User: The target is a DUF86 domain-containing protein: MMRLAPLDRDKLRDLIEDIAAGRKELKTLTACPREEFIIDRHRYAETEHYFRRVLEGILTAATHILSRLPKETKDYAAVIKSLGDVGIVNPQFAQRNLGLAGYRNRLVHMYWEVSTGELYDTVREHLDDLNEFAEAFAKVIRDPQKFGIAE
The starting minibinder is: MIDLDDLSFEVFEFLQANKKYLSESDKERLFYILDRADFAMDKWEDSQHDEDMREYAAEAYDEAISLFRKVYRIIERILEEQ

Folding the sequences together gives this model.
């Protein structure tokens, strides 16, 4: 009978802080009207940087947690869905956010196909969702056994 | 032995250099494989220093290598058809 590895709490805490800090930057960077965002290449570059970093932080944290559970996943969309299946986030929240995996994939590998307006719209649409992921991961750290995770 | 970070970066550069030759169907196929490759690499990075996860990390490493190499070879074949 095999024991699952415990959480790396320091790693997960650092990822949560990075998600929260990046989300704060994204809120500031997209506070301007859409028309001002589209013409500001410096603001676009910073927004793309932080959004990619936040999305990767979310997926890395989720992967870390799920690897400590008897739950197999094939790709990042399945990782997000599994957060809902195991009760870390609400299942409808997970379903609503499946597209973030694909969006991260586009930003990393096909960034030339992401317009400035699309970036603005996507970031603003998801600001509350990014915070909800960070809060959910913080709950896992505070009480891992509630989710079936060894301490 | 191949460095997974170097392979990942090499594949990224190869994709960028050749993006104009990719059909929408090619992009869709490569996009799917890249997502799985990145995920496999993430699993390896998360586990590579944990003795309790040694077999898990080895499997993730092999999967990531295989998937990144697959992306590279698909792009090569597309270029050969030019």
């Amino acid at each position: 009978m095999m024991r699952l590895a415990p959480l790396d709490r320091d790693k997960l805490r650092d990822l949560i802080e990075d998600i929260a800090a990046g989300r704060k930057e994204l809120k500031t960077l997209t506070a301007c009207p859409r028309e001002e965002f589209i013409i500001d290449r410096h603001r676009y570059a910073e927004t793309e940087h932080y959004f990619r970093r936040v999305l990767e932080g979310i997926l890395t944290a989720a992967t870390h947690i799920l690897s400590r559970l008897p739950k197999e996943t094939k790709d990042y969309a399945a990782v997000i869905k599994s957060l809902g299946d195991v009760g870390i986030v609400n299942p409808q929240f997970a379903q609503r956010n499946l597209g973030l995996a694909g969006y991260r994939n586009r930003l990393v590998h096909m960034y030339w196909e992401v317009s400035t307006g699309e970036l603005y719209d996507t970031v603003r649409e998801h600001l509350d969702d990014l915070n909800e992921f960070a809060e959910a991961f913080a709950k896992v750290i505070r009480d891992p056994q509630k989710f079936g995770i060894a301490e | 032995m191949i460095d997974l970070d170097d392979l990942s970066f090499e594949v990224f550069e190869f994709l960028q250099a050749n993006k104009k030759y990719l059909s929408e169907s090619d992009k869709e196929r490569l996009f799917y494989i890249l997502d799985r490759a990145d995920f496999a690499m993430d699993k390896w990075e998360d586990s590579q220093h944990d003795e309790d996860m040694r077999e898990y990390a080895a499997e993730a490493y092999d999967e990531a290598i295989s998937l990144f190499r697959k992306v590279y070879r698909i792009i090569e074949r597309i270029l050969e058809e030019q």
All structures and binding effects here come from prediction rather than measurement.

What does F39->M do to the binder?

Model: It scores far below the starting design. On binder helix 2, F39 lies against target T63, T73, K74, D75, Y76 and V79. With methionine, the model cannot place the binder reliably, perhaps because a slender, flexible chain fills this site poorly. The starting design remains the parent.

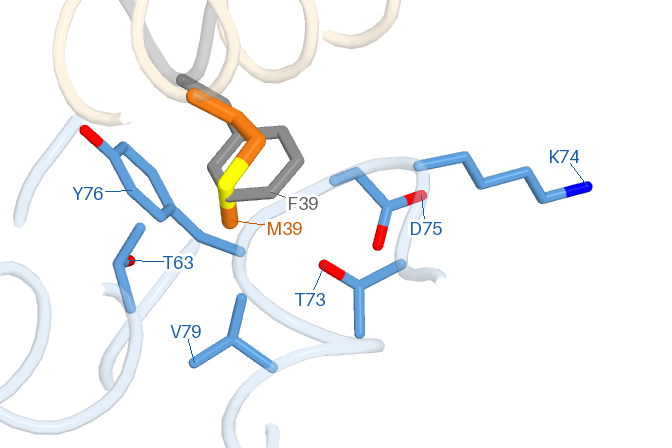
F39->M near target T63, Y76 and V79, with the old side chain gray, the new one orange and target residues blue. Only one of the repeated predictions is pictured each time, with dashes for its possible hydrogen bonds; a bond that most other predictions lack is treated as absent in the text.

User: What about F31->M?

Model: This swap is predicted to improve binding and gives a new parent. M31, on helix 2, keeps the backbone hydrogen bond to target N105 and the contact with R106, and trades G102 for H109 and M110. Its flexibility may let the helices settle closer, since binder L15 now reaches target M110 and binder D35 meets target Y76.

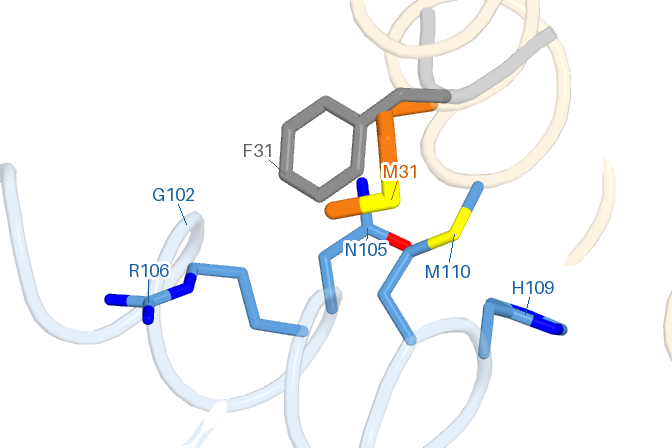
F31->M with target G102, N105, R106, H109 and M110.

User: And M31->Y with Y56->S?

Model: The design is much less likely to bind, by the model, and is dropped. Y31 keeps the backbone bond but no longer nestles against target N105 and H109. On helix 3, the small S56 loses target S67, and binder F39 also slips off target T63. Either swap could be responsible.

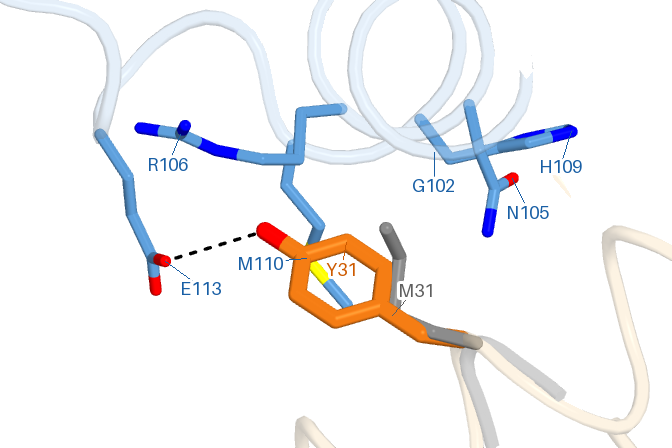
M31->Y with target N105, R106, H109 and M110.

User: How do Q16->K and M53->F fare?

Model: They score above the parent, and both carry forward. K16, on helix 1, still hydrogen-bonds to target Y111 and touches W112, though it stops resting against Y111. In the loop before helix 3, F53 keeps target A5 and R68 and adds R3. A flat ring may suit these arginine side chains, but neither swap is tested alone.

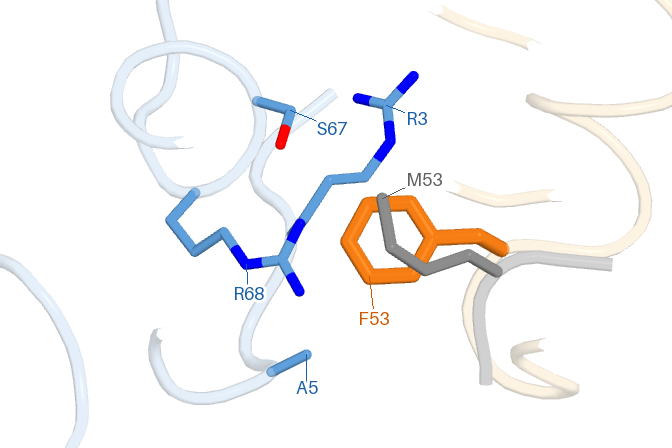
M53->F beside target R3, A5, S67 and R68.

User: What happens with L34->F and D50->E?

Model: Predicted binding is about unchanged, so the parent stays. On helix 2, F34 leans on target H109 as leucine does. Loop residue D50 only grazes target R68, whereas the longer E50 forms a salt bridge with it. Binder D35 also gains target N105, yet these additions bring no net benefit.

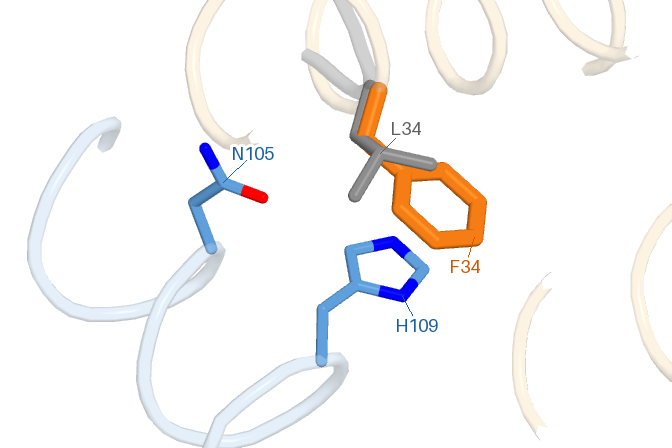
L34->F beside target N105 and H109.

User: And F12->Y with F53->E?

Model: This pair is predicted to impair binding severely and is not kept. Y12, on helix 1, holds target H109 but loses Y111. E53 exchanges the ring's contacts for a salt bridge to target R3, and binder D38 loses its packing against target H109. Charge pairing may be a poor substitute for covering this surface, though Y12 could share the blame.

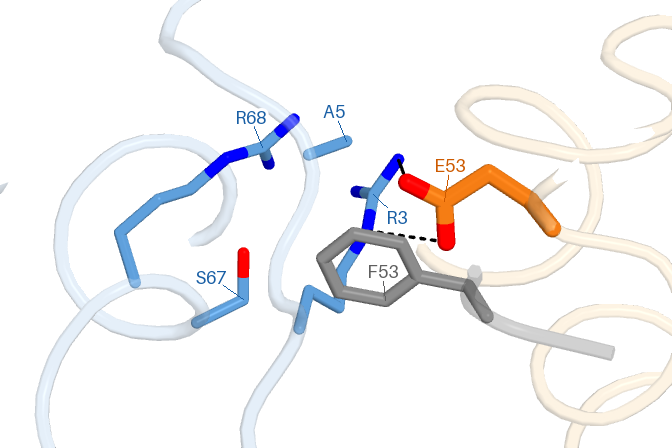
F53->E beside target R3, A5, S67 and R68.

User: What about Y32->F and F53->L?

Model: The design is predicted to bind more weakly, so the parent stands. On helix 2, F32 loses tyrosine's faint contact with target D75. L53 retains only target A5, suggesting that leucine is too small to span R3 and R68, although the two effects are not separated. A new hydrogen bond from binder D46 to target S67 does not compensate.

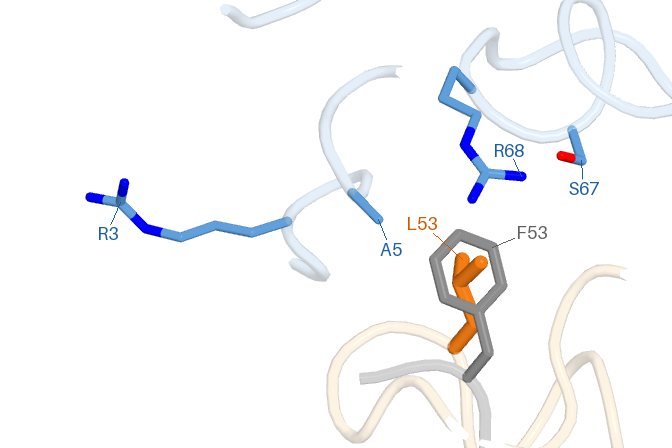
F53->L with target R3, A5, S67 and R68.

User: And L34->H with F53->K?

Model: It scores far below the parent and is discarded. No dependable binding arrangement emerges. Plausibly, polar histidine replaces leucine poorly against target H109, or lysine is repelled by target R3 and R68.

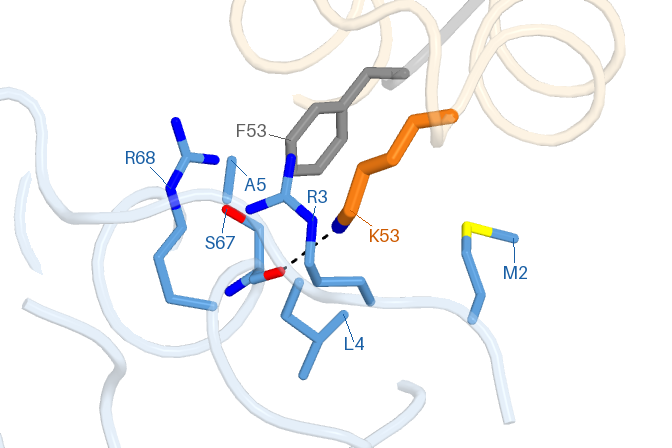
F53->K near target R3, A5, S67 and R68.

User: What do F39->I and D46->E do?

Model: By the model, they make binding far less likely, leaving the binder's position uncertain, and neither is kept. In the parent, D46 on helix 2 forms salt bridges with target K11 and R68 and a hydrogen bond with H64. Glutamate's extra carbon could upset that network, while isoleucine, branched next to the backbone, may not fit the ring's site.

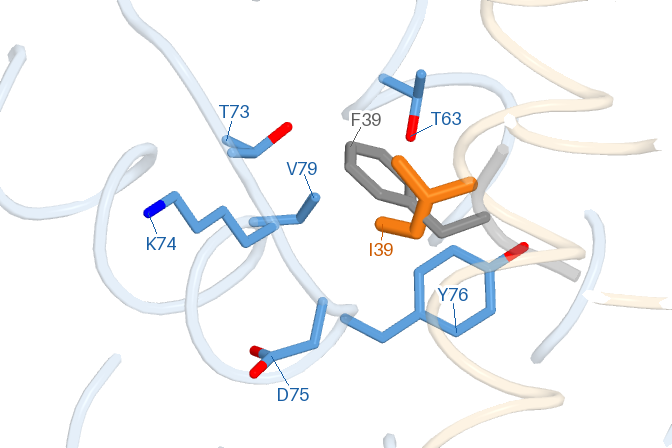
F39->I among target T63, T73, Y76 and V79.

User: How about F39->L with D50->E?

Model: This design is predicted to bind more tightly and becomes the parent. L39 reaches the same target residues as phenylalanine, so a ring appears unnecessary, and E50 forms a salt bridge with target R68. Binder K43 gains a hydrogen bond to the target T73 backbone and binder D35 meets target D75, while binder D42 loses its bond to target T60 and its packing on Y76. D50->E brings no gain alongside L34->F, which hints that leucine matters without isolating it.

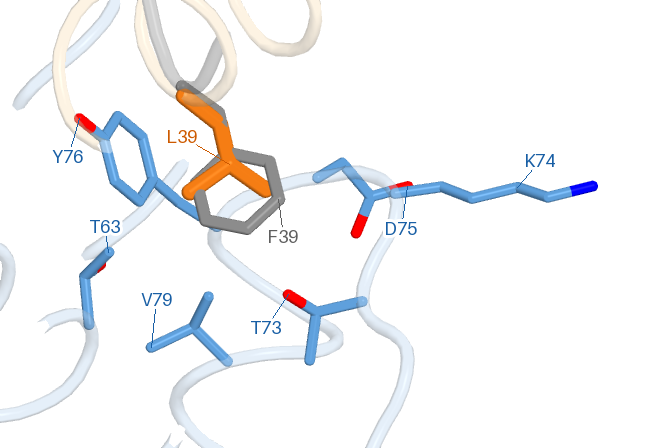
F39->L among target T63, T73, Y76 and V79.

User: What does D38->R do?

Model: Predicted binding is much weaker, so D38 stays. This helix 2 aspartate forms a salt bridge with target R104 and a hydrogen bond with H109. Arginine loses both and sets a positive charge beside R104, a likely cost that its new salt bridge to target E56 does not repay. Hydrogen bonds from binder K16 and M31 disappear too.

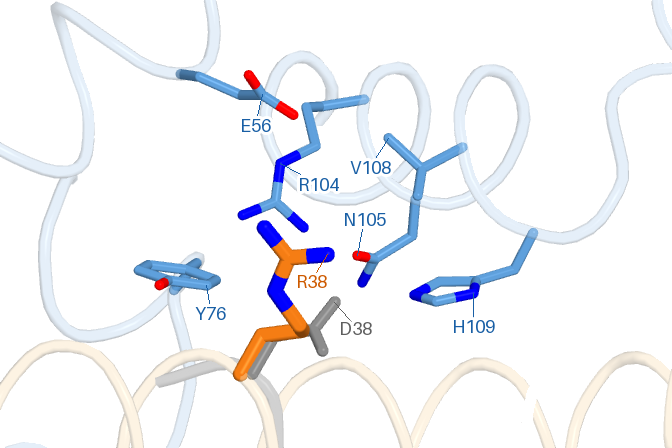
D38->R with target E56, Y76, R104 and H109.

User: And K27->R with L39->I?

Model: The pair scores far below the parent and is dropped. R27, on helix 2, preserves lysine's contact with target M110 and salt bridge to E113. I39 keeps only target D75 and V79, and binder M31 loses its backbone bond to target N105. Isoleucine's shape is the likelier culprit, as both designs containing it fare badly, though each has another swap.

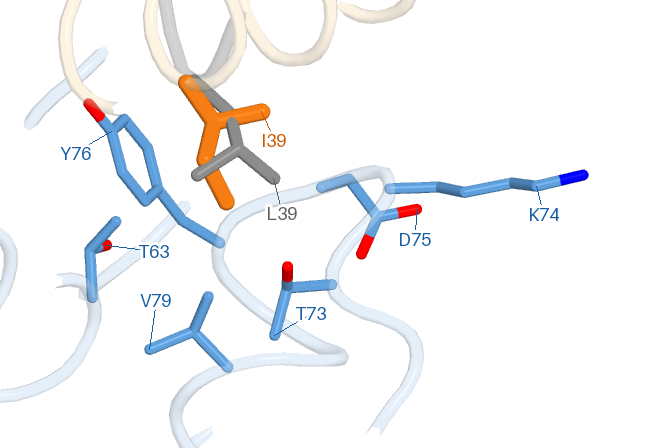
L39->I among target T63, D75, Y76 and V79.

User: What about E55->Q?

Model: It scores about level with the parent and is not adopted. E55, on helix 3, merely brushes target M1, and glutamine finds no lasting partner, so this charge seems to matter little. Binder F12 loses contact with target H109 at no evident cost.

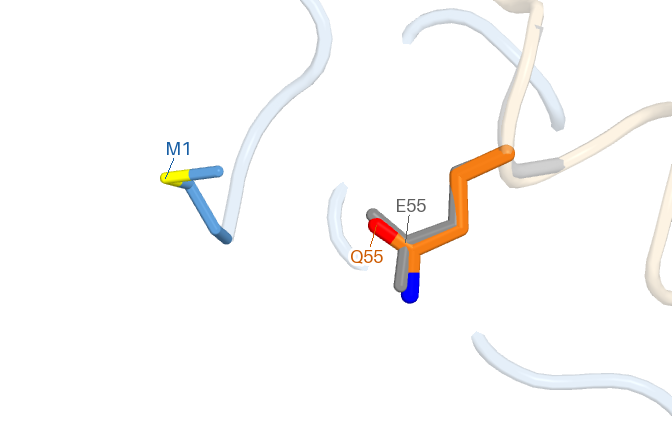
E55->Q near target M1.

User: And L15->F with L39->K?

Model: They are predicted to impair binding greatly, with no reliable complex, and the parent stays. Lysine would put a charge into leucine's close-fitting site, while phenylalanine on helix 1 might crowd target H109 and M110, where L15 rests. Either could explain the drop.

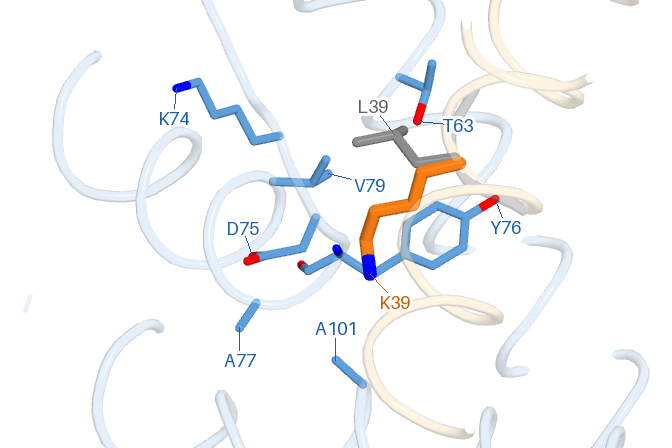
L39->K, overlaid on the parent's pose, near target T63, D75, Y76 and V79.

User: What happens with L34->N?

Model: Binding becomes far less likely, by the model, so L34 is retained. The binder has no well-defined placement. Since phenylalanine appears tolerated here, the small, polar asparagine probably removes needed hydrophobic cover from target H109.

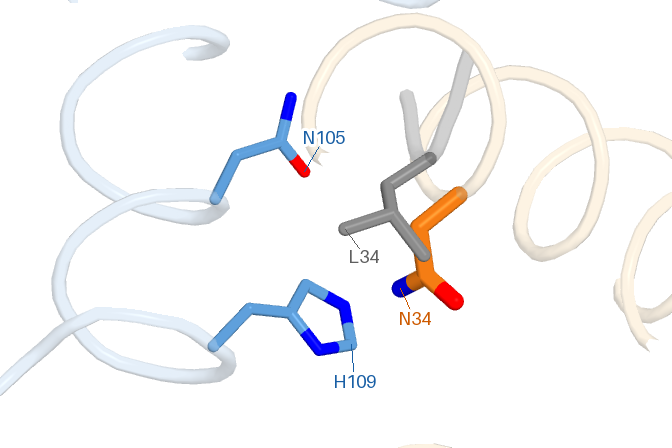
L34->N beside target N105 and H109.

User: And K27->E with L34->Y?

Model: This design scores far below the parent, yields no trustworthy complex and is set aside. Glutamate would turn the attraction to target E113 into repulsion. Tyrosine adds a hydroxyl to the apparently tolerated phenylalanine ring, which may be hard to bury near target H109. Their separate effects are unknown.

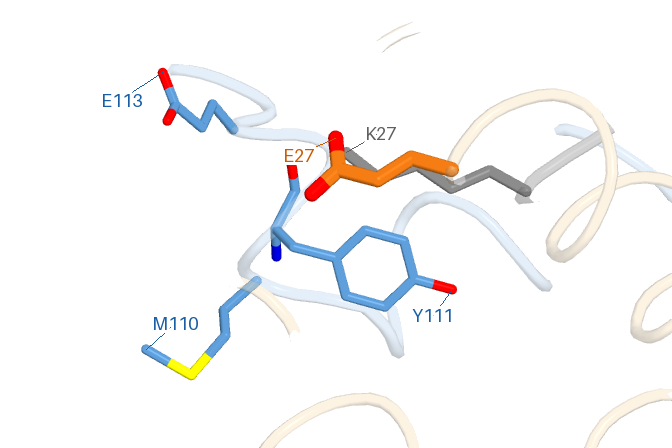
K27->E near target M110, Y111 and E113.

User: Which design is best overall, and what does this target want?

Model: The best carries Q16->K, F31->M, F39->L, D50->E and M53->F, and scores far above the start: MIDLDDLSFEVFEFLKANKKYLSESDKERLMYILDRADLAMDKWEDSQHEEDFREYAAEAYDEAISLFRKVYRIIERILEEQ

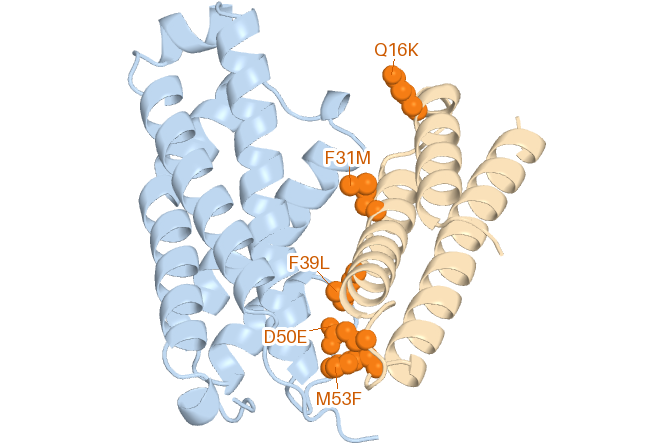
The final complex, with the target pale blue, the binder pale orange and side chains that differ from the start as orange spheres.

Binder helix 2 carries most of the interface. There the predictions favor hydrophobic side chains of particular shapes: methionine at 31, leucine or perhaps phenylalanine at 34 against target H109, and leucine or phenylalanine at 39 against target T63, Y76 and V79. In the loop, they favor phenylalanine at 53 across target R3, A5 and R68.

They also favor complementary charges, most clearly binder D38 with target R104. The best design further pairs binder K27, D46 and E50 with target E113, K11 and R68, respectively. Single swaps argue against methionine at 39, asparagine at 34 and arginine at 38. Paired swaps warn, less decisively, against isoleucine or lysine at 39, tyrosine at 31, polar rings at 34, a negative charge at 27 and either charge at 53.